# Fitting a nanobody to a charged helix and its neighbours

How does a protein get a grip on a run of lysine and arginine? These side chains are long, flexible and comfortable in water. A partner can pair with their charged tips, lie against their hydrocarbon stems, or reach past them to the backbone. That was the problem posed by our target, a DUF6950 domain-containing protein, where a basic helical stretch led through a short loop into an alanine-bearing helix.

Here is the target: MRHRDWTTRLNDVIKAAQGRPFSWGEFDCCLFAADCSNAVCGVDPAEQYRGSYKTEAGAKRALKRRHGSLEAAWDACFARVAVPFIQRGDVVMYEAPAGRSMAVFWAGDYWATTDDGVARVVCEPLSAWRVE

And here is the starting nanobody: QVQLVESGGGLVQAGGSLRLSCAASGSISGFYFSGWYRQAPGKQRELVATIDDDGITFYADSVKGRFTISRDNAKNTVYLQMNSLKPEDTAVYYCRHVLDRGRYYESYWGQGTQVTVSS

In silico complex, binder last:
Amino acid sequence: MRHRDWTTRLNDVIKAAQGRPFSWGEFDCCLFAADCSNAVCGVDPAEQYRGSYKTEAGAKRALKRRHGSLEAAWDACFARVAVPFIQRGDVVMYEAPAGRSMAVFWAGDYWATTDDGVARVVCEPLSAWRVE
Amino acid sequence: QVQLVESGGGLVQAGGSLRLSCAASGSISGFYFSGWYRQAPGKQRELVATIDDDGITFYADSVKGRFTISRDNAKNTVYLQMNSLKPEDTAVYYCRHVLDRGRYYESYWGQGTQVTVSS
């Protein structure tokens, strides 16, 4: 169930994230998406990941050991939604140049971590989850 | 095409033991990963223990040293031995299998089995 004021909470998380530097295990594409999910509904898919890795290779190893894959980690928390039915506050997985990454749909755009911080990205979702 | 059947849950006094089983049937080739997860009332689902296709295990800190995950490949069954149970272990326990289908992974969940630990 989404919080009554989830739109305010999500907007605040995205605004605060725009000033945060990228750091594996502290603030990365998956942790940003998890922060957004937590703001929307109080569920944190990354709860057992935070601080457990410090590199990209460490992130992949942490995913394999805990859930097997990125998709599986999100499947543990939320139901899938078909791409045409993605709504504000939902999270998607997409193929970024550096590999599979997460984005949140908000204010008509997909938001994700980039080399220049959190920003709007153009993506074609591979998978999507209803955050609620 | 794949069904997971959990068993072994129930009511037990603190300090007791239970052994959960999760038998997989159907199109089960391509084993990649299995795990046990749990959800207590008012909390999100959390990882308990996992075992991968190399036999490497992982445990949540809250259960390390008390729980043991194992797998019987011949029976396509994953087990969770739970010792020294505490009231905070009370939850619905879900098993999960992830299968490698070559170009994608398929993930299956059991329907859950209740574990209740009384003080």
């Amino acid at each position: 169930m989404r919080h009554r004021d989830w739109t305010t909470r999500l907007n605040d998380v995205i605004k605060a994230a725009q000033g945060r530097p990228f750091s594996w295990g502290e603030f990365d594409c998956c942790l940003f998406a998890a922060d957004c999910s937590n703001a929307v509904c109080g569920v944190d898919p990354a709860e057992q990941y935070r601080g457990s890795y410090k590199t990209e290779a460490g992130a992949k190893r942490a995913l394999k050991r805990r859930h097997g894959s990125l998709e599986a980690a999100w499947d543990a928390c939320f139901a899938r939604v078909a791409v045409p039915f993605i709504q504000r506050g939902d999270v998607v997985m997409y193929e970024a140049p550096a590999g599979r990454s997460m984005a949140v749909f908000w204010a008509g755009d997909y938001w994700a971590t980039t080399d220049d911080g959190v920003a709007r990205v153009v993506c074609e979702p591979l998978s999507a989850w209803r955050v609620e | 095409q794949v069904q997971l059947v959990e068993s072994g849950g129930g009511l037990v006094q603190a300090g007791g033991s239970l052994r959960l089983s999760c038998a997989a049937s159907g199109s089960i080739s391509g084993f990649y990963f299995s795990g046990w997860y749990r959800q207590a009332p008012g909390k999100q689902r959390e990882l308990v223990a996992t075992i991968d296709d190399d036999g490497i295990t992982f445990y949540a800190d809250s259960v390390k040293g008390r729980f043991t995950i194992s797998r019987d490949n011949a029976k396509n069954t994953v087990y969770l031995q739970m010792n020294s149970l505490k009231p905070e272990d009370t939850a619905v326990y879900y098993c999960r299998h992830v299968l490698d289908r070559g170009r994608y992974y398929e993930s299956y969940w059991g329907q859950g089995t209740q574990v209740t630990v009384s003080s």

Numbering runs sequentially along each chain and follows no antibody scheme. Every structure and effect was computed, by predicting and comparing interfaces, and none was measured.

At the start, the binder's CDR1 and CDR2 loops gathered around target K64, R65, R66 and H67, in the basic stretch, and G68 in the loop. R96, in CDR3, reached target A72 on the following helix. The binder's framework took part too, through Y37, Q44, L47 and W109. Each candidate was compared with the best so far, which I'll call the working design.

## CDR1 and CDR2 against the basic helix

The first candidate modified the binder through F33L, D53E and F58D, and its predicted affinity fell sharply. Binder F33 had covered target R65 through G68, D53 had formed a salt bridge with target K64, and F58 had rested on target R65 and R66. The variant could not be placed reliably, so its new contacts were unknown. Offering the arginines an extra acid was evidently not enough in this combination.

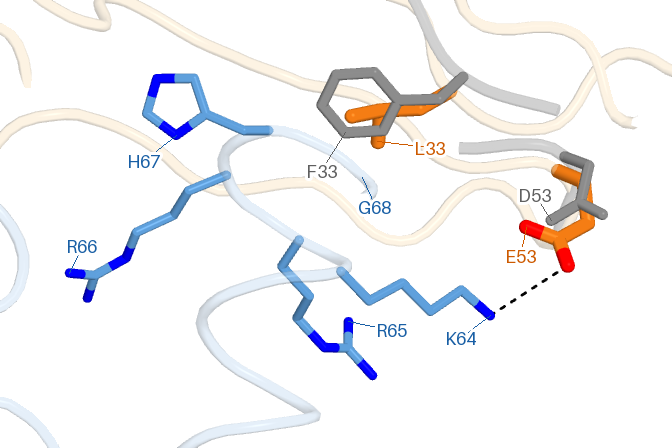
F33L and D53E beside target K64 through G68, with old side chains gray, new ones orange and target residues blue. These views use one predicted model apiece and draw its polar contacts as dashes; the description keeps to bonds found in a majority of the models.

Relative to the working design, T50W with F58Q made the modelled interaction far weaker. The small T50, in CDR2, had hydrogen-bonded to the backbone of target R65 while touching R66. No dependable arrangement emerged afterwards, but tryptophan lacks that hydroxyl and needs much more room, and glutamine presumably offered the arginines less nonpolar surface than F58 had.

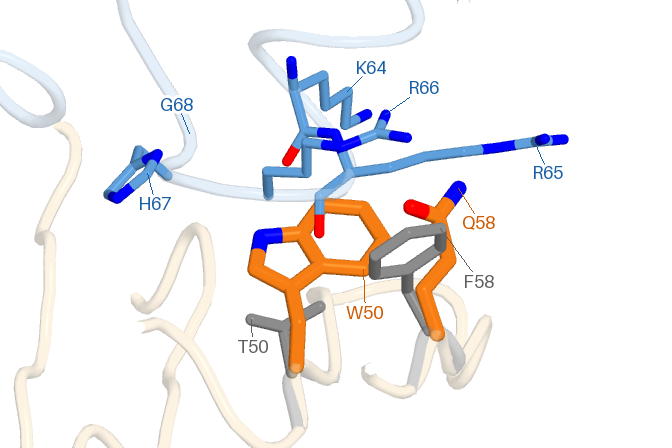
T50W and F58Q, overlaid on the earlier pose, with target K64 through G68.

Next came Y32F, T50D and D52H; predicted binding was greatly diminished. Binder Y32 had leaned on target G68, and D52 on target K64. The variant's position was uncertain. I'd suspect the loss of threonine's fit against the helix backbone, or of an acid beside the lysine, though the tyrosine hydroxyl went too.

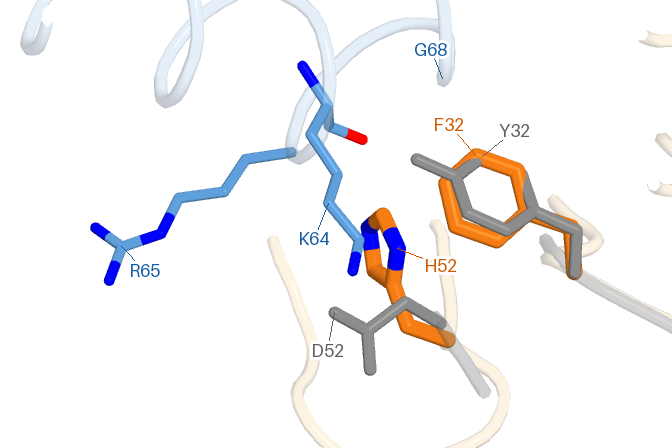
Y32F and D52H, superimposed on the earlier pose, near target K64, R65 and G68.

What D52N and D53Y did, basically, was reduce predicted binding by a wide margin. Both CDR2 aspartates had contacted target K64, and both replacements were neutral, so neither could supply a salt bridge. Lost charge pairing was the natural inference, although there was no trustworthy complex to confirm it.

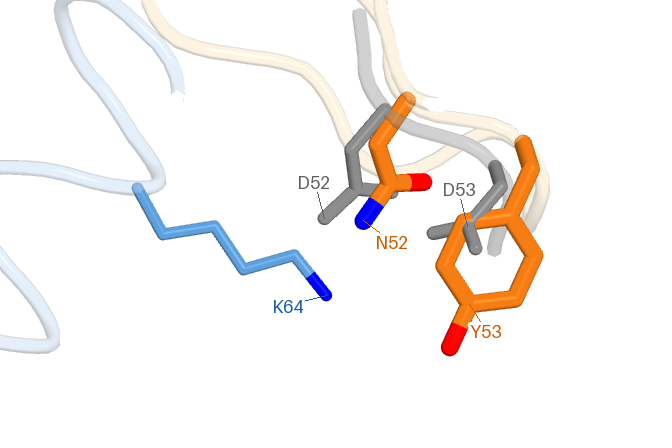
D52N and D53Y, laid over the earlier pose, beside target K64.

Through D54L and F58I the binder was changed again, and its computed affinity dropped steeply. Binder D54 had only grazed target K64, but a charge can attract without close contact. Isoleucine kept position 58 nonpolar while replacing the flat ring on target R65 and R66 with a short, branched shape. With the new geometry unresolved, either could have been responsible.

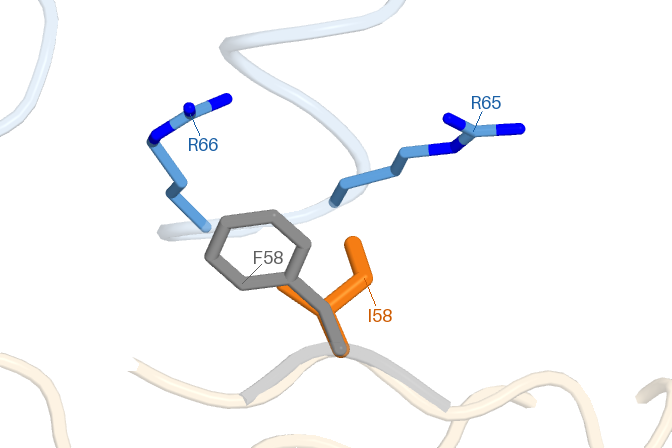
F58I, overlaid on the earlier pose, with target R65 and R66.

Compared with the working design, F33Y and D53Q made the predicted interaction much weaker. These look like gentle substitutions. Yet one added a hydroxyl to the CDR1 ring lying over target R65 through G68, and the other removed the charge that had paired with target K64. Where the new side chains settled remained unclear.

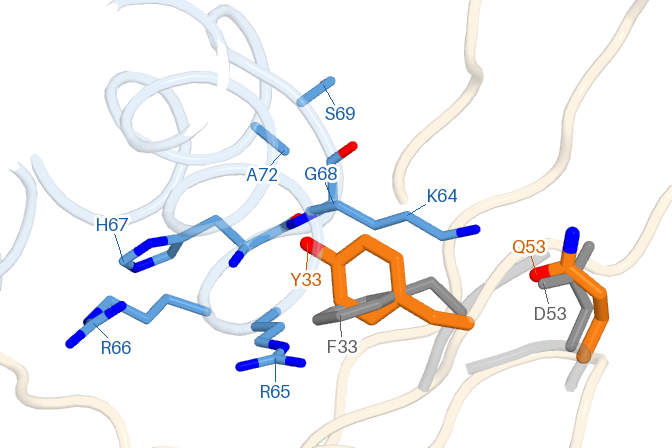
F33Y and D53Q, set onto the earlier pose, with target K64 through S69 and A72.

## The binder's loops, from target K64 to A76

The following candidate carried D53P, R96S and S107E; modelled binding was severely diminished. Proline could not keep the salt bridge to target K64, and serine was probably too short to replace R96, which had touched target A72 and hydrogen-bonded to its backbone. Binder S107 had just brushed target D75, so glutamate risked repulsion there. No reliable structure was available to separate these possibilities.

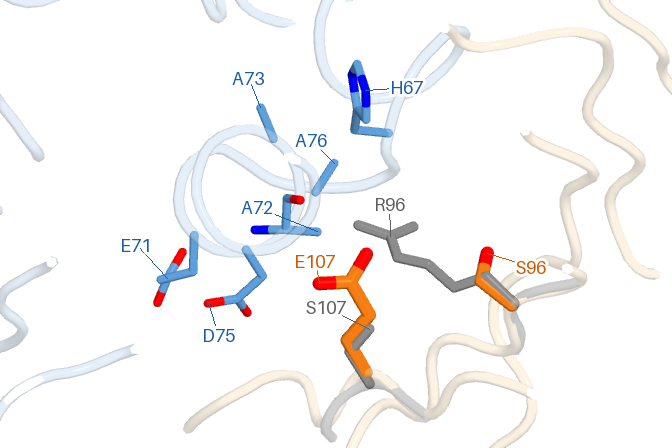
R96S and S107E, superimposed on the earlier pose, near target H67, A72, D75 and A76.

What F33Y, S34M and F58Y did together was cut predicted binding heavily. Each of the two binder rings on target R65 and R66 gained a hydroxyl. S34, in CDR1, had made no consistent target contact, so methionine might have acted by disturbing the nanobody's own packing. The complex was too uncertain to tell.

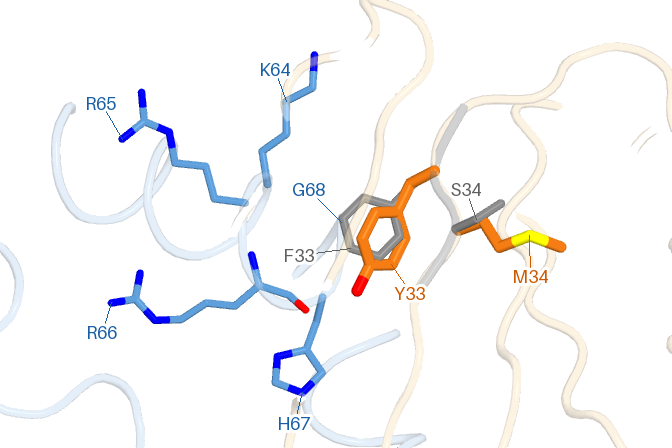
F33Y and S34M, laid over the earlier pose, with target K64 through G68.

With Y32D, D52Y and F58Y, the binder's expected affinity fell a long way. The ring against target G68 became a small acid, the acid against target K64 became a large ring, and position 58 again gained a hydroxyl. No clear binding mode emerged, but that exchange plausibly moved charge away from where it was useful.

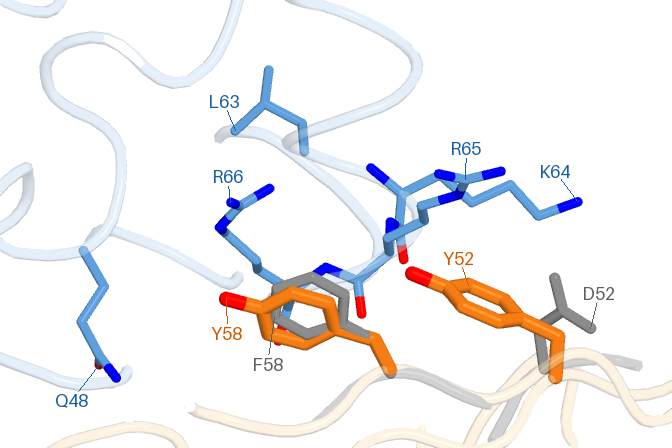
D52Y and F58Y, overlaid on the earlier pose, with target Q48 and L63 through R66.

Against the working design, still the starting sequence, F33L and T50Q made the computed interaction far weaker. Leucine trimmed the CDR1 surface on the basic helix. Glutamine can form hydrogen bonds, but it is longer than threonine and may have been unable to meet the backbone of target R65 in the same way. The new contacts could not be established.

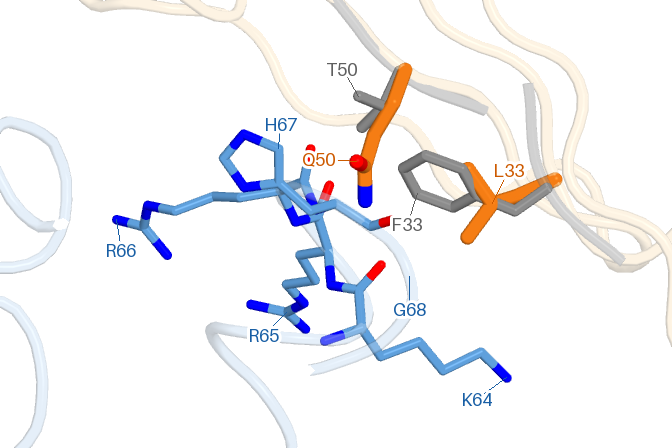
F33L and T50Q, set onto the earlier pose, beside target K64 through G68.

Then came Y32S with F58W; predicted binding was strongly diminished. Serine removed the binder ring that had covered target G68, while tryptophan enlarged the one on target R65 and R66. Too little bulk in one place or too much in the other could have mattered, and no credible placement settled the question.

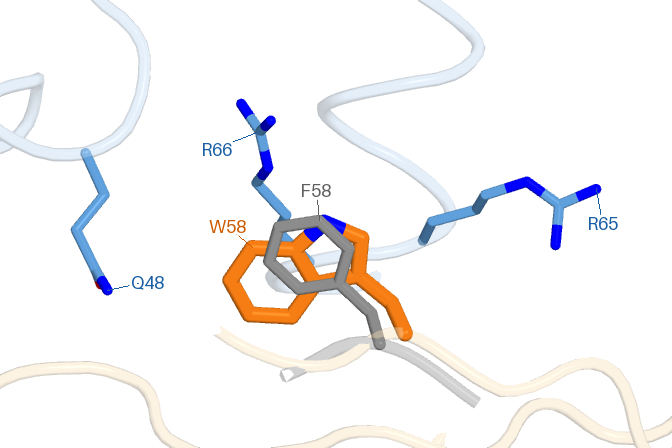
F58W with target Q48, R65 and R66.

What D52E, D53Y and S107Y did, in short, was greatly reduce modelled binding. Binder position 52 kept its charge on a longer arm, position 53 lost the acid paired with target K64, and a ring replaced the serine near target D75. The geometry was left in doubt, but retaining a neighbouring acid did not rescue this set.

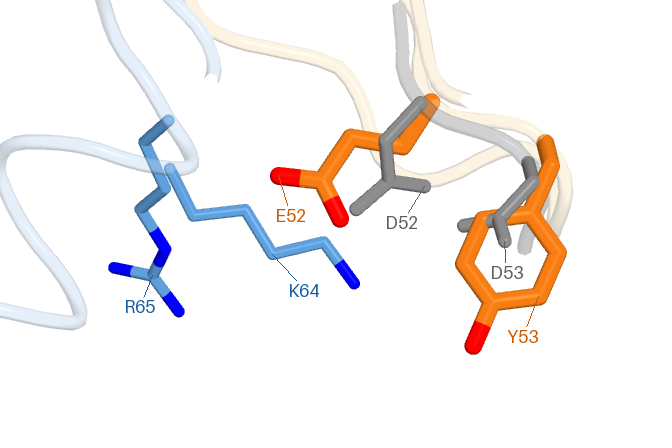
D52E and D53Y, superimposed on the earlier pose, near target K64 and R65.

It was through F33L and F58Y that the binder was next modified, and its predicted affinity rose. Where F33 had spanned target R65 through G68, L33 touched only H67. Y58 kept the packing on target R65 and R66 and added a hydrogen bond to R66, which may have outweighed the smaller CDR1 footprint, though neither substitution was tried alone. Both had appeared in poor candidates with other partners, so a failed combination need not condemn each member. This became the working design.

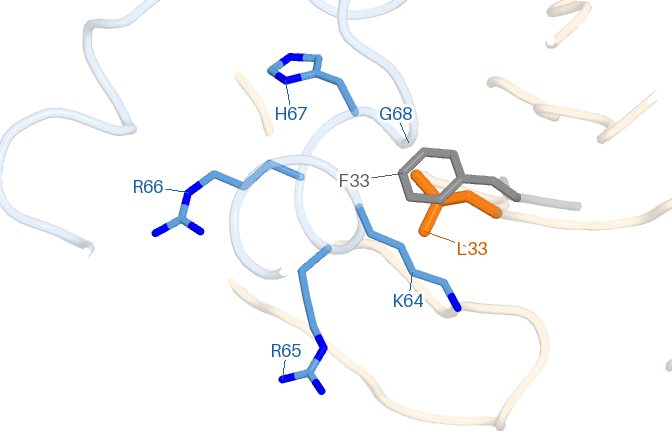
F33L beside target K64 through G68.

## CDR3 and the rim of the site

Relative to that new working design, L33E, Y58K and Y105W made the predicted interaction far weaker. Glutamate put a charge where leucine had touched target H67, and tryptophan enlarged the CDR3 ring on target S69. Lysine replaced the tyrosine bonded to target R66, presumably inviting repulsion from the arginines, although the variant had no well-defined position.

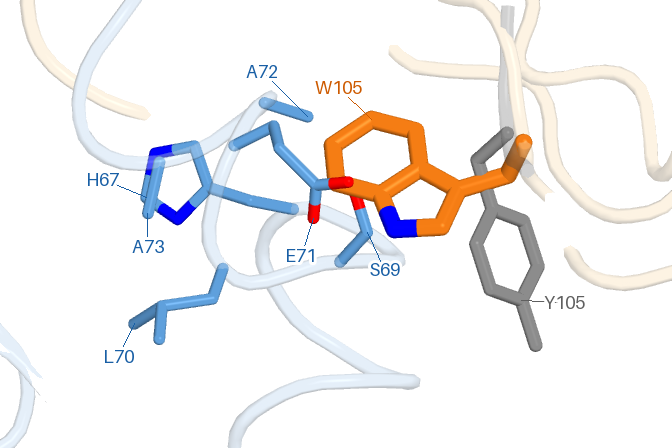
Y105W, overlaid on the earlier pose, with target H67 and S69 through A73.

Another candidate combined D52Y, R103G and S107A; computed binding was much diminished. In CDR3, R103 and S107 had made only glancing contact with target R100 and D75, respectively. Losing the acid against target K64 was the more obvious suspect, but glycine might also have loosened the loop. There was no firm structure to consult.

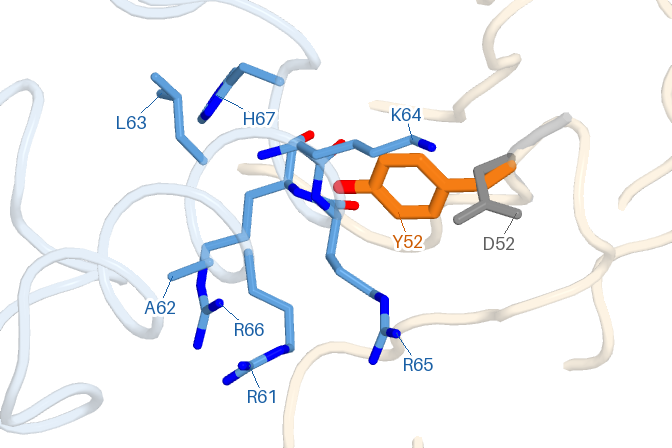
D52Y, laid over the earlier pose, with target R61 through H67.

What Y32Q, Y58Q and R96W did was lower expected binding drastically. In the working design, Y32 lay against target K64 and G68, and Y58 against target R65 and R66, so both rings were given up for flexible amides. Tryptophan may also have been too broad for the arginine's place at target A72. The resulting contacts could not be trusted.

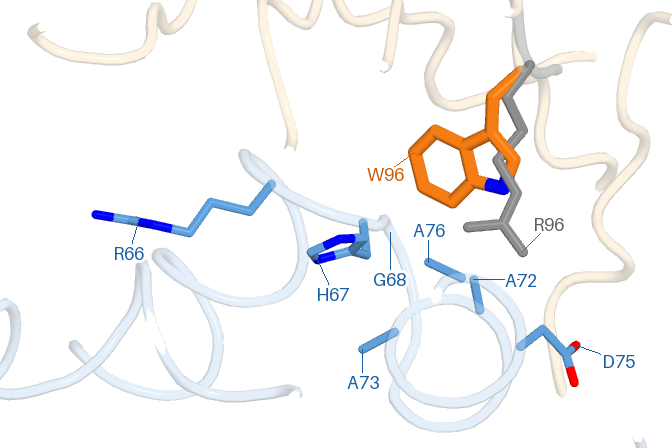
R96W, set onto the earlier pose, near target H67, A72, D75 and A76.

When the binder was modified through I56D and Y105D, its predicted affinity plunged. I56, in CDR2, had rested on target R65, and Y105 on target S69. Aspartate beside arginine sounds attractive, but both substitutions traded packing surface for a charge that is costly to take out of water. That remained an inference, since no convincing complex was found.

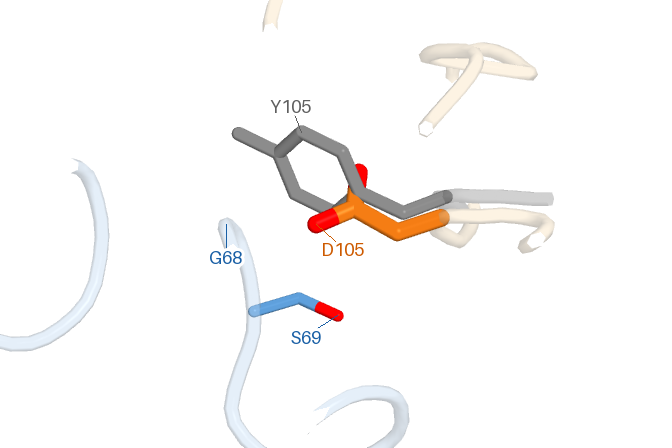
Y105D, superimposed on the earlier pose, beside target G68 and S69.

Relative to the working design, I56W, Y58M and R96L made the predicted interaction far stronger. W56 kept the contact with target R65, now with a broad ring of the kind that suits arginine. M58 still lay on target R65 and R66, without tyrosine's hydrogen bond. L96 gave up the bond to the backbone of target A72, but nestled against both A72 and H67. Elsewhere, binder L33 gained contact with target R65 and G68, and framework R45 with target A76.

So hydrogen bonds were lost and the prediction still improved. Better nonpolar fit, perhaps helped by removing a positive charge near a basic helix, was a reasonable explanation, but no single substitution could claim the credit. All three were kept.

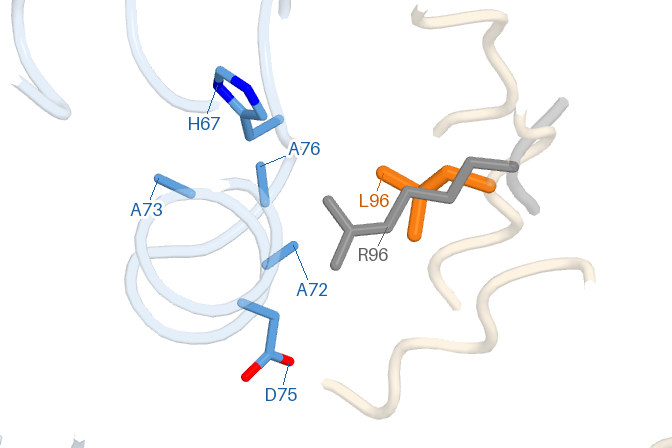
R96L with target H67, A72, A73, D75 and A76.

## The interface as a whole

The best design overall carried F33L, I56W, F58M and R96L, with position 58 having passed through tyrosine. It was predicted to bind far better than the start, and its interface was modelled with confidence.

Here is its sequence: QVQLVESGGGLVQAGGSLRLSCAASGSISGFYLSGWYRQAPGKQRELVATIDDDGWTMYADSVKGRFTISRDNAKNTVYLQMNSLKPEDTAVYYCLHVLDRGRYYESYWGQGTQVTVSS

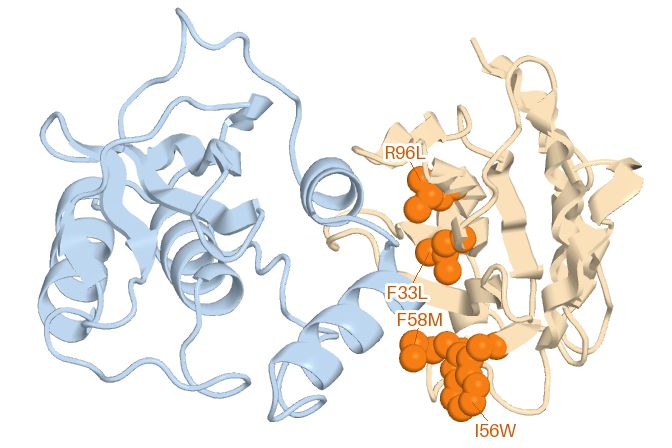
The whole final complex, with the target pale blue, the binder pale orange and side chains that differ from the start as orange spheres.

What did this target want from a binder? At target K64, the predictions favored short acids. Binder D52, D53 and D54 each formed a salt bridge with it in the final model, and every candidate that altered one fared badly, although always alongside another substitution.

At target R65 and R66, they favored packing surface: a broad ring at binder position 56, and methionine or, in an earlier setting, tyrosine at 58. Small, hydroxyl-bearing T50 reached the target backbone. Around target H67, G68 and A72, the favored design used medium-sized nonpolar side chains, with leucine at binder positions 33 and 96, while Y32, V98 and Y105 covered the target's short loop.

The binder's framework completed the interface. Y37 hydrogen-bonded to the backbone of target R66, Q44 to target D44 and E47, and the L47 backbone to target Q48, while R45 and W109 met target A76. These were never varied, so their importance went untested.

As for what to avoid, the predictions argued against combinations that stripped the acidic CDR2 cluster, replaced T50 or Y32, or put charges at binder packing positions 33, 56, 58 and 105. On this positively charged site, they favored acids for the lysine and well-fitted, largely nonpolar surface for the arginines and the patch beside them.